# Reshaping a nanobody interface on a Gilliamella protein

The surface covered by this nanobody consisted mostly of strands and loops, with charged side chains lying among aromatic and aliphatic ones. It belonged to an immunity MXAN-0049 protein domain-containing protein from Gilliamella, and the sequence used may represent a single domain.

Target sequence: MNEFEYYIIDRAGDKAYPLIGPQDDSFHTMMYPRTTTRIENPEMTNFKYCEPIPRKPVISDYFSEPESIVSKKIAEVLAPLDIKGIQLIPAEIETHTGDILEDYFYIHIYNYLKAVDREKSKCEADLYDPDSLAWIDRFELDRKVLEKIPLEERLVFKLIEFTTIHLYHKSVVDAIMAVNPQGVLFTKVEDWYF

Starting nanobody: EVQLVESGGRLVRTGGSLRLSCAASGFTIKYYNMGWFRQAPGKEREVVAAILPFDGKKTHASFVKGRFTISRDNAKNTVYLQMNSLKPEDTAVYYCAARPGGRAFSPKLFDYWGQGTQVTVSS

Modelled complex:
């Protein structure tokens, strides 16, 4: 198994997949994505379909915004893997018709790594925050950073340099894709373009 | 119906300032990656600045060098670009764009675009 083969998770591009957002601006819904540790005694997270609403929405197994929200199908794959640095928090999604989709989970990722190899990447530093990237055309992961971390501690993480990029090791990707989920796309880091 | 409407582009002198606005309807900008892009004649469309969903983290292209600032007003569902110390090189059509999920700022990955507003900087 290649310990350094990673994929970036994203929503599938078909317009039949609806978008979601938080049900309201409640403290717990908006604060969880900013928390860098496991959340103690988490509350149910609540979401709703957002405009534009597809004419015939497909029931999605993955939503990329506001953070990763997954169906029970995906959650049942992830839970037994005991992935370090993530926490599955129950979620519900209200559809455009008022129906409640149950058995969804917000994936709270609190594992952050500064893992971009800037010398081997085509990117530009942010003007205001030198640890952030303002622009990435394509990137390579810093092998020297990753090899110092046991694989089981870096199966899923967010990039410090660009926190909306969520990386999944191939072993996790294969497990997720084995259940044939709808609405999710994994792109190899080496094939990903901005 | 999703719409992005830019306004505020005009002719200004070198060293001048300008504020662009992008009014969004049909979706809530807080949940989207919102960006300003520009395209000069004969050139590719390029990212100028972006503001990420929810936490509002801002990014700016290196050629901006502290001269431009993106911001948003979630209550008015509007994104702004404050442009200071304008140079003739900044002459372009400026576009507002939106994408759910903040992984990429390539123009080809953004789902919704405005019609653009012309900024012309004279010497």
């Amino acid at each position: 198994m290649n310990e350094f083969e990673y994929y970036i998770i994203d929503r599938a591009g078909d317009k039949a997949y609806p978008l979601i957002g938080p049900q309201d601006d409640s403290f717990h819904t908006m604060m969880y994505p900013r928390t860098t540790t496991r959340i103690e005694n988490p509350e149910m997270t609540n979401f709703k379909y957002c405009e534009p609403i597809p004419r015939k929405p497909v029931i999605s197994d993955y939503f990329s915004e506001p953070e990763s929200i997954v169906s029970k199908k995906i959650a049942e794959v992830l839970a037994p893997l005991d992935i370090k640095g993530i926490q599955l928090i129950p979620a519900e999604i209200e559809t455009h018709t008022g129906d409640i989709l149950e058995d969804y989970f917000y994936i709270h990722i609190y594992n952050y790594l500064k893992a971009v190899d800037r010398e081997k990447s085509k990117c530009e530093a942010d003007l205001y925050d030198p640890d952030s990237l303002a622009w990435i055309d394509r990137f390579e992961l810093d092998r020297k950073v990753l090899e110092k971390i046991p694989l089981e501690e870096r199966l899923v993480f967010k990039l410090i340099e660009f926190t909306t990029i969520h990386l999944y090791h191939k072993s996790v990707v294969d497990a997720i894709m084995a259940v044939n989920p709808q609405g999710v796309l994994f792109t190899k880091v080496e094939d990903w373009y901005f | 119906e999703v719409q992005l409407v830019e306004s505020g582009g005009r002719l200004v002198r070198t060293g001048g300032s300008l504020r662009l606005s992008c009014a969004a309807s049909g979706f809530t900008i807080k949940y989207y990656n919102m960006g300003w892009f520009r395209q000069a004649p004969g050139k590719e469309r390029e990212v100028v600045a972006a503001i990420l969903p929810f936490d509002g983290k801002k990014t700016h292209a290196s050629f901006v060098k502290g001269r431009f600032t993106i911001s948003r007003d979630n209550a008015k569902n509007t994104v702004y670009l404050q442009m200071n110390s304008l140079k003739p090189e900044d002459t372009a059509v400026y576009y507002c764009a939106a994408r759910p999920g903040g992984r990429a700022f390539s123009p080809k990955l953004f789902d919704y675009w405005g019609q653009g507003t012309q900024v012309t900087v004279s010497s």

All structures and outcomes described here were computed, and none was tested experimentally. Each candidate was made from the baseline, the best design up to that point, and compared with it. Residues belong to the nanobody unless marked as the target's, and CDR1, CDR2 and CDR3 are its three binding loops.

## The aromatic contacts of CDR2 and CDR3

The first candidate combined p.Lys58Asp in CDR2 with p.Phe105Thr in CDR3. Lys58 had no steady partner, whereas Phe105 lay against target Phe162 and Phe194. The pair was predicted to weaken binding and was discarded. No reliable pose emerged, so the loss of aromatic packing was only a plausible cause.

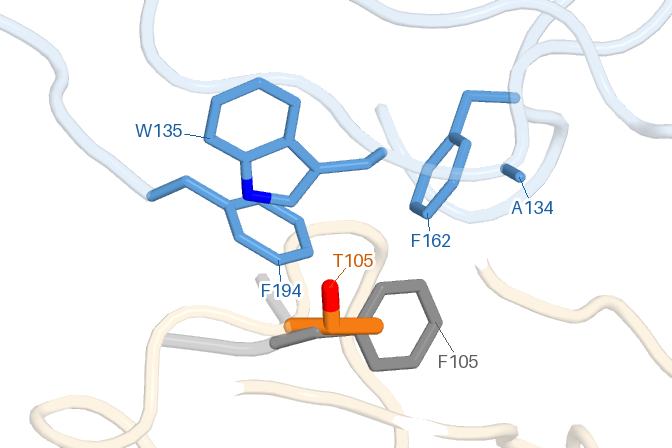
The p.Phe105Thr replacement is overlaid on the baseline pose near target Trp135, Phe162 and Phe194, with the old side chain gray, the new orange and the target blue. These views use one predicted model apiece and draw its polar contacts as dashes; only those that persist from model to model count as bonds in the text.

Next came p.Phe54Ser, p.Lys57Thr and p.Arg103Tyr. Phe54 rested on target Pro22 and Pro66, Lys57 made no lasting contact, and Arg103 met target Thr164. The calculation strongly disfavored this candidate and could not place it confidently. Removing a ring from two prolines may have been costly, but that replacement was not isolated.

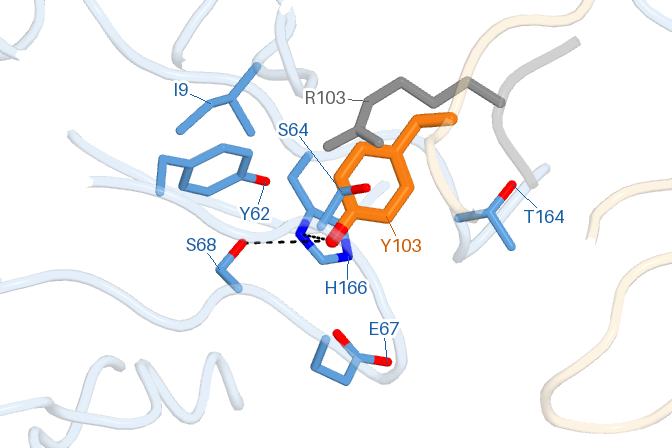
The p.Arg103Tyr replacement is shown with target Tyr62, Ser64 and Thr164.

Another candidate paired p.Phe27Leu in CDR1 with p.Pro100Gly in CDR3. Phe27 grazed target Glu51, and Pro100 leaned on target Leu19. Predicted to strengthen binding, both entered the baseline. Leu27 remained peripheral, while the Gly100 backbone hydrogen-bonded to target Arg11. Thr59 also gained a hydrogen bond to the target Ala134 backbone and contact with target Phe194. Exchanging rigid proline for glycine may have let the loop settle differently.

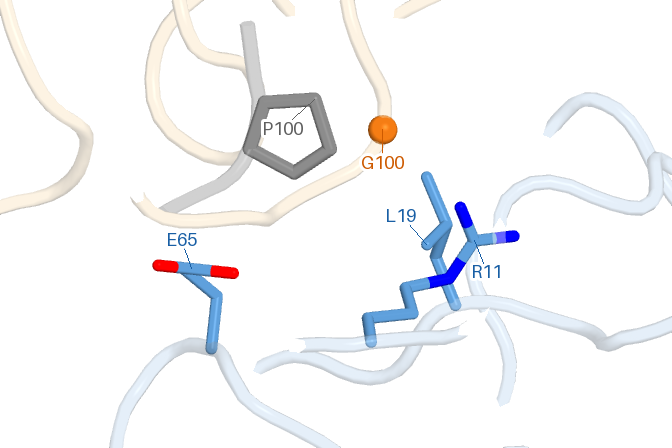
Target Arg11, Leu19 and Glu65 appear around p.Pro100Gly.

In CDR2, p.Leu52Phe enlarged a residue that touched target Thr164. It was predicted to be helpful and was kept. The ring retained that contact and reached target Phe162 and Phe194, while Thr59 gained target Trp135. Phenylalanine probably filled this aromatic patch more completely than leucine.

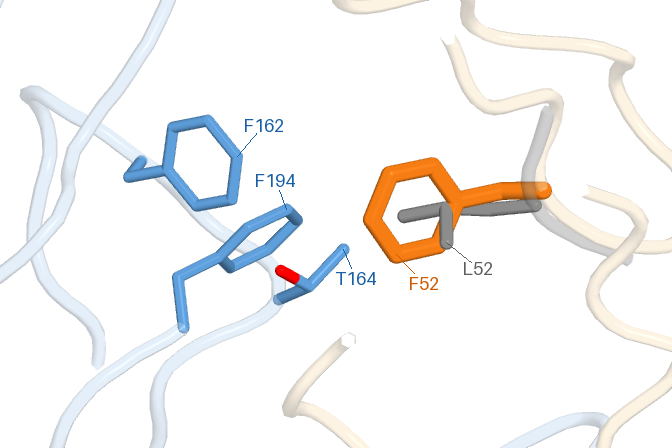
The p.Leu52Phe replacement is drawn beside target Phe162, Thr164 and Phe194.

## The flanks of the site

The replacements p.Tyr31Leu and p.Tyr112Asn removed rings that lay on target Cys50 and Lys15, respectively. Together they were predicted to be harmful, and the baseline stood. Leu31 still met the cysteine, but Asn112 scarcely reached the lysine, and Phe52 lost target Phe194. Reduced packing was a likely cause.

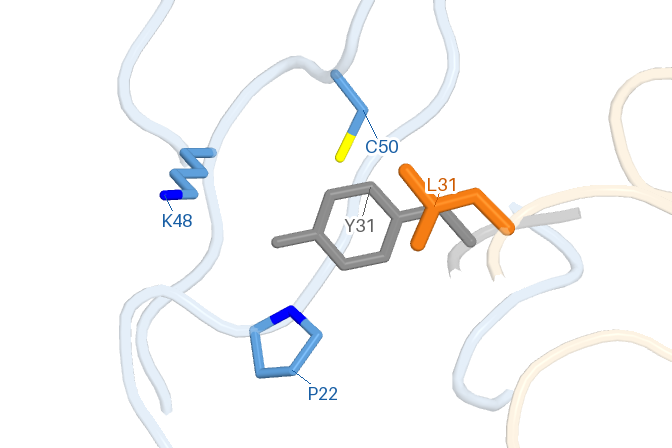
Target Pro22, Lys48 and Cys50 accompany p.Tyr31Leu.

With p.Ser106Gly, CDR3 lost a side chain that touched target Tyr193. The calculation disfavored the change. Glycine only brushed target Phe194, and Arg99 now sat near the similarly charged target Arg11. Lost contact and repulsion may both have contributed.

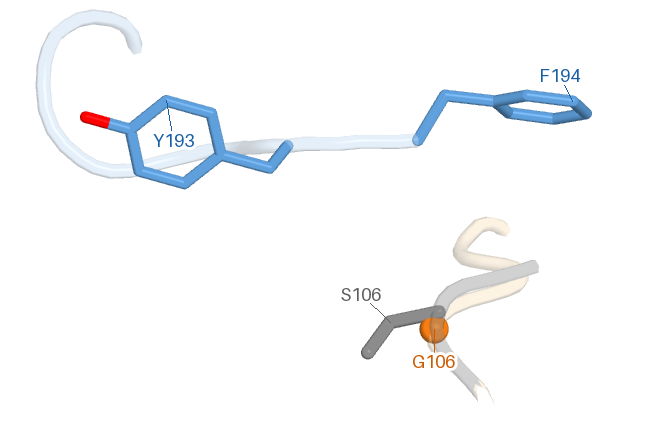
The p.Ser106Gly replacement appears with target Tyr193 and Phe194.

## The center of CDR3

One candidate carried p.Asp55Trp, p.Gly101Asn and p.Arg103Tyr. Asp55 grazed target Arg34, and Gly101 skimmed target Arg11, Leu19, Ser64 and Glu65. Arg103, in this baseline, hydrogen-bonded to target Asp10, Tyr62, Ser64 and Thr164. The set was predicted to weaken binding greatly. Trp55 reached target Met30 and Arg34, and Asn101 engaged target Ser64 and Glu65. However, Tyr103 lacked the bonds to target Tyr62 and Thr164, and Gly100 lost its bond to target Arg11. These losses apparently outweighed the new packing.

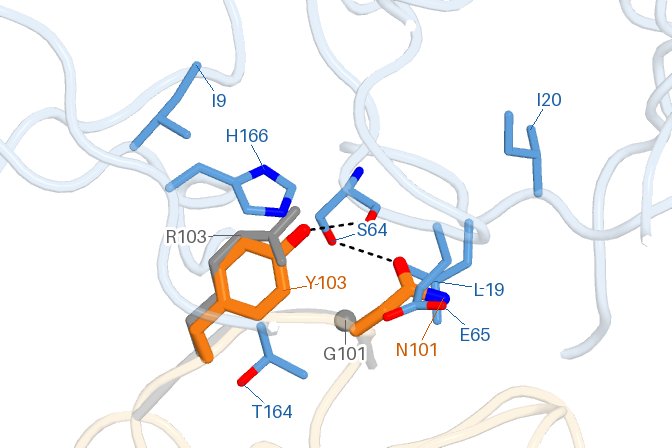
Both p.Arg103Tyr and p.Gly101Asn are shown near target Ser64, Glu65 and Thr164.

A related candidate joined p.Tyr32Phe and p.Gly101Met to p.Arg103Tyr. Besides altering the same two CDR3 positions, it removed the hydroxyl from Tyr32, which touched target Leu19 and Pro52 and hydrogen-bonded to the target Glu51 backbone. It was strongly disfavored by the calculation. Lost hydrogen bonds were a possible reason, but there was no dependable pose to inspect.

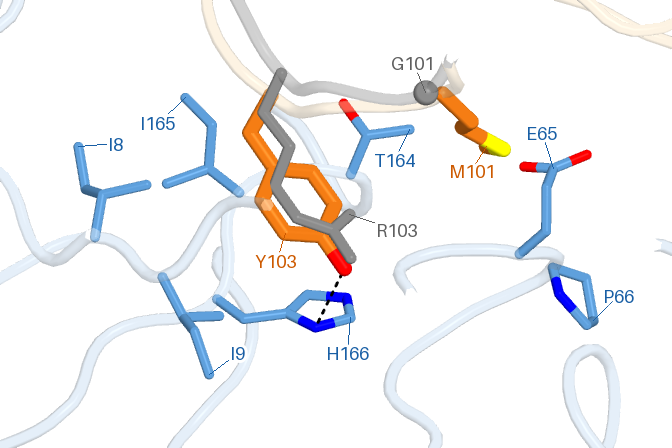
Target Glu65, Pro66 and Thr164 are drawn with p.Arg103Tyr and p.Gly101Met.

The single replacement p.Phe105Met exchanged a ring resting on target Phe194 for a flexible chain. It was predicted to be harmful. Methionine kept that partner, but several contacts elsewhere disappeared, including Val47 with target Trp135. A flat ring may have seated the interface better.

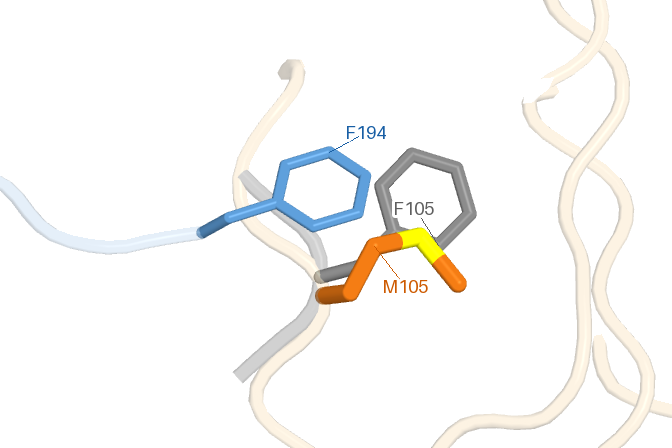
The p.Phe105Met replacement faces target Phe194.

Its neighbor Ala104, also against target Phe194, was lengthened by p.Ala104Arg. The calculation disfavored this candidate, so alanine stayed. Arginine reached target Trp192 and hydrogen-bonded to the target Tyr193 backbone, but Val47 and Thr59 lost target Trp135, and Arg103 lost its packing against target Asp10. The local gain seemed to come at a wider cost.

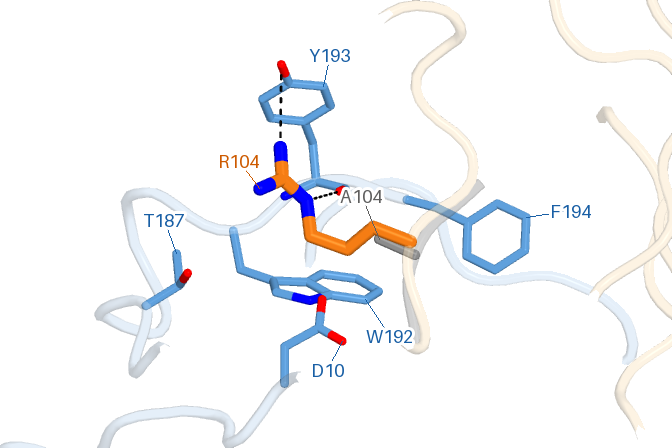
Target Asp10, Trp192, Tyr193 and Phe194 surround p.Ala104Arg.

The replacement p.Gly102Met added a side chain where the backbone hydrogen-bonded to target Ser64. Weaker binding was predicted. Methionine touched target Glu65 and Thr164, but the hydrogen bond vanished, suggesting that bulk disturbed the loop's fit.

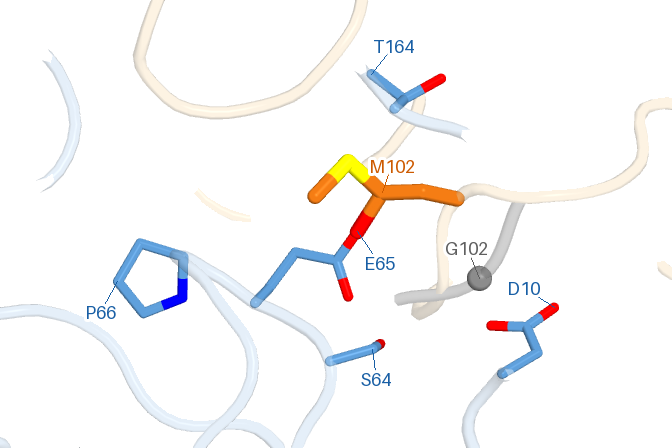
The p.Gly102Met replacement is shown among target Ser64, Glu65 and Thr164.

The next candidate combined p.Tyr32Gln, p.Arg103Thr and p.Lys108Glu. Tyr32 still engaged target Leu19, Glu51 and Pro52, Arg103 held its hydrogen-bond network, and Lys108 grazed target Tyr193. The calculation favored the trio, which became the baseline. Gln32 made only faint contacts, while Glu108 hydrogen-bonded to target Tyr193. Thr103 nestled against target Ile8, Asp10 and Trp192, hydrogen-bonding to the latter two. Compact threonine, offering both a methyl and a hydroxyl, may have suited this spot better than arginine or tyrosine, although its share of the gain was unknown.

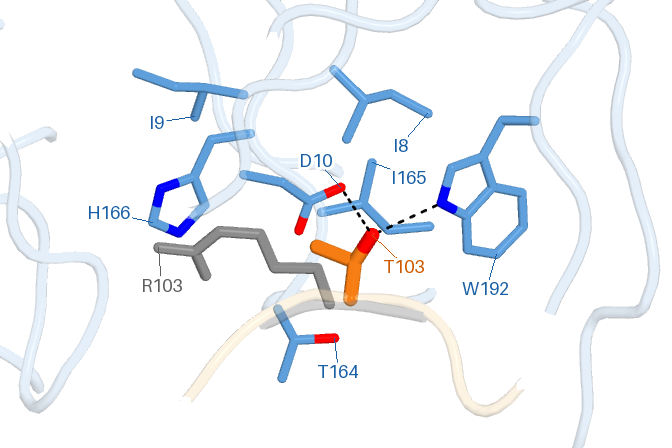
Target Ile8, Asp10 and Trp192 appear beside p.Arg103Thr.

On this baseline, p.Ala104Arg again replaced the alanine touching target Phe194. This time it was predicted to strengthen binding and was retained. Arg104 lay along target Trp192, Tyr193 and Phe194 and bonded to the target Tyr193 backbone. Glu108 lost its hydrogen bond, but the contacts with target Trp135 survived. Arginine's flat, positive end suits aromatic surfaces, and the earlier removal of Arg103 and Lys108 may have relieved crowding or repulsion. The same replacement could thus have opposite effects in different backgrounds.

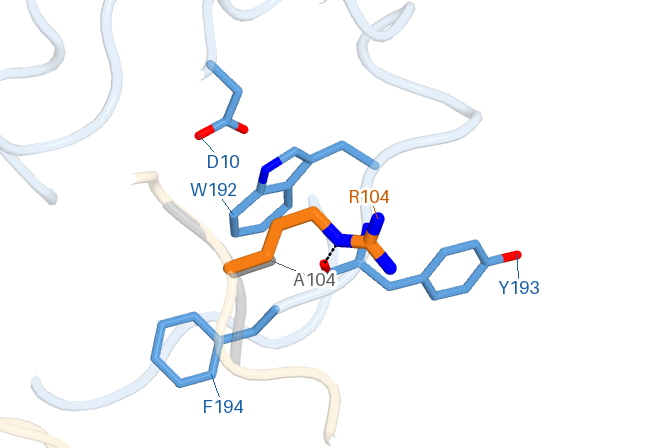
The p.Ala104Arg replacement is drawn with target Trp192, Tyr193 and Phe194.

## Contacts across the binding loops

The replacements p.Leu27Ile, p.Gly102Ala and p.Tyr112Gly came together. Leu27 brushed target Glu51 and Pro52, Gly102 skimmed target Asp10, Ser64 and Glu65, and Tyr112 rested on target Lys15 and Pro52. The combination was predicted to be very harmful. Ala102 met target Asp10, but Ile27 and Gly112 had no steady partners, and Ser106 lost a hydrogen bond to the target Phe194 backbone. The missing ring and added bulk at position 102 were both plausible causes.

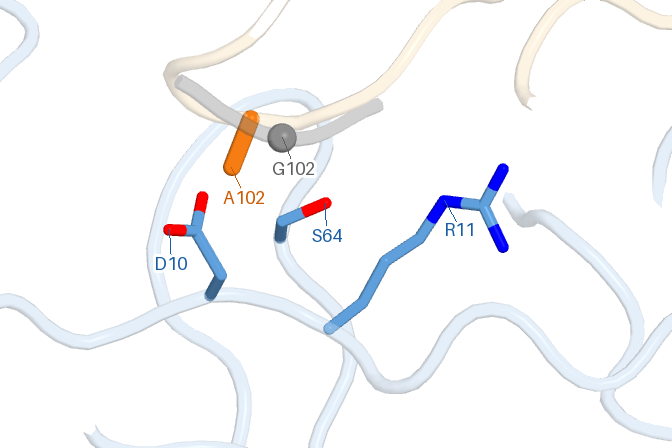
Target Asp10, Arg11 and Ser64 are shown around p.Gly102Ala.

In CDR2, p.Phe52Leu was paired with p.Thr59Ile. Both original residues touched target Phe162 and Phe194. Phe52 also met target Thr164, while Thr59 met target Trp135 and bonded to the target Ala134 backbone. The calculation disfavored the pair. Leu52 kept only target Thr164, and Ile59 preserved the packing but, lacking a hydroxyl, lost the bond. Either loss could have mattered.

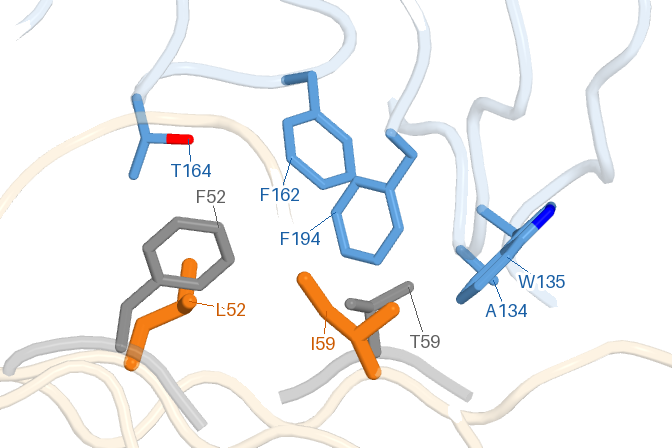
Both p.Thr59Ile and p.Phe52Leu appear with target Ala134, Trp135, Phe162 and Phe194.

Tried alone, p.Gly101Asn altered a residue lightly touching target Ser64 and Glu65. It was predicted to be harmless but offered no clear gain, so glycine remained. Asparagine packed against both and bonded to the target Ser64 backbone, while Gly100 lost its bond to target Arg11. The effects probably canceled.

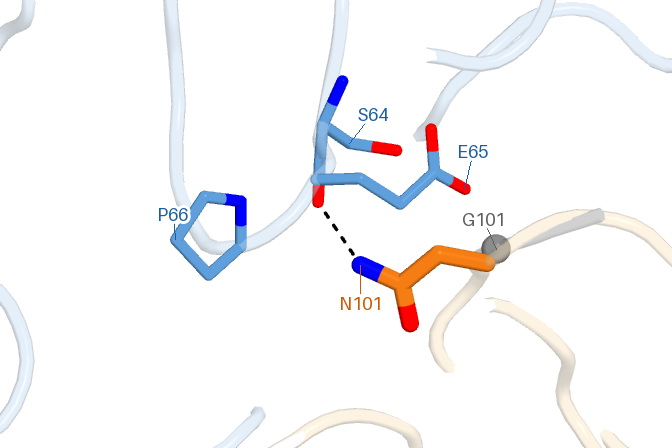
Target Ser64, Glu65 and Pro66 accompany p.Gly101Asn.

A further candidate carried p.Gly26Phe, p.Thr28Lys and p.Gly100Ile. Gly26 grazed target Glu51 and Pro52, Thr28 grazed target Glu51, and Gly100 bonded to target Arg11. Much weaker binding was predicted. The CDR1 positions stayed marginal, while Ile100 kept the bond and packed against target Arg11, Leu19 and Pro52. Thr103 lost packing with target Asp10 and its bond to target Trp192, but polar contacts formed elsewhere, so the contacts did not clearly explain so large a decline.

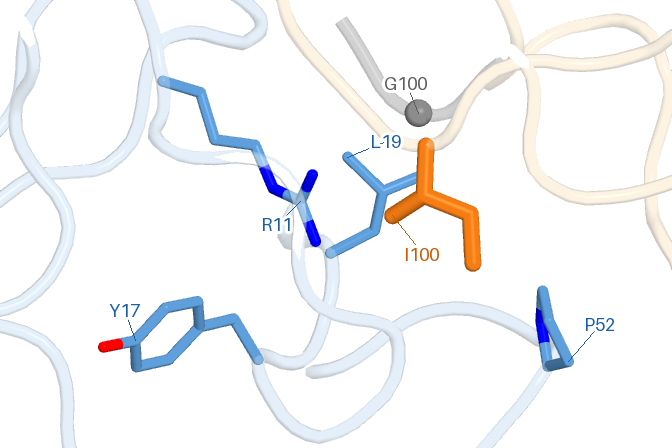
The p.Gly100Ile replacement is shown beside target Arg11, Leu19 and Pro52.

## The whole interface

The best design carried p.Phe27Leu, p.Tyr32Gln, p.Leu52Phe, p.Pro100Gly, p.Arg103Thr, p.Ala104Arg and p.Lys108Glu. The calculation strongly favored it over the start and modelled its interface confidently.

Final nanobody: EVQLVESGGRLVRTGGSLRLSCAASGLTIKYQNMGWFRQAPGKEREVVAAIFPFDGKKTHASFVKGRFTISRDNAKNTVYLQMNSLKPEDTAVYYCAARGGGTRFSPELFDYWGQGTQVTVSS

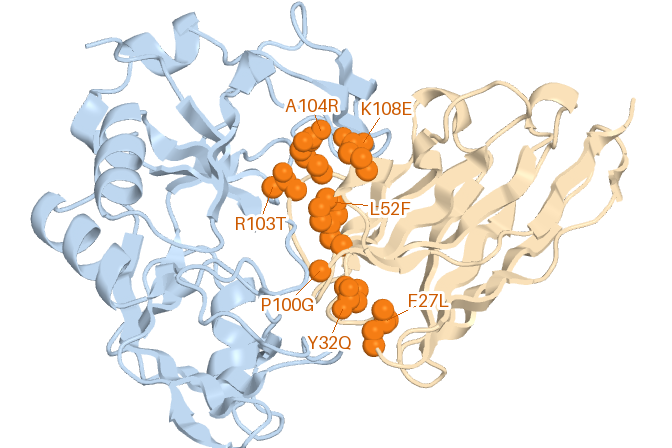
The final complex shows the target in pale blue and the nanobody in pale orange, with side chains that differ from the start as orange spheres.

The predictions favored covering the target's aromatic patch of Trp135, Phe162 and Trp192 through Phe194. That meant phenylalanines at binder positions 52 and 105, small hydroxyl-bearing residues at 59 and 106, and arginine at 104 when Gln32, Thr103 and Glu108 were present. In the favored design, Thr103 and the Gly100 backbone supplied hydrogen bonds to target Asp10 and Arg11, respectively, while position 101 tolerated glycine or asparagine.

The calculation disfavored candidates that enlarged Gly100 or Gly102, placed tyrosine at 103, or removed the rings at 31, 54 or 112, although most of that evidence came from combined replacements. Extra contacts alone were not enough: the predictions generally favored those that fitted alongside the existing aromatic packing and backbone hydrogen bonds.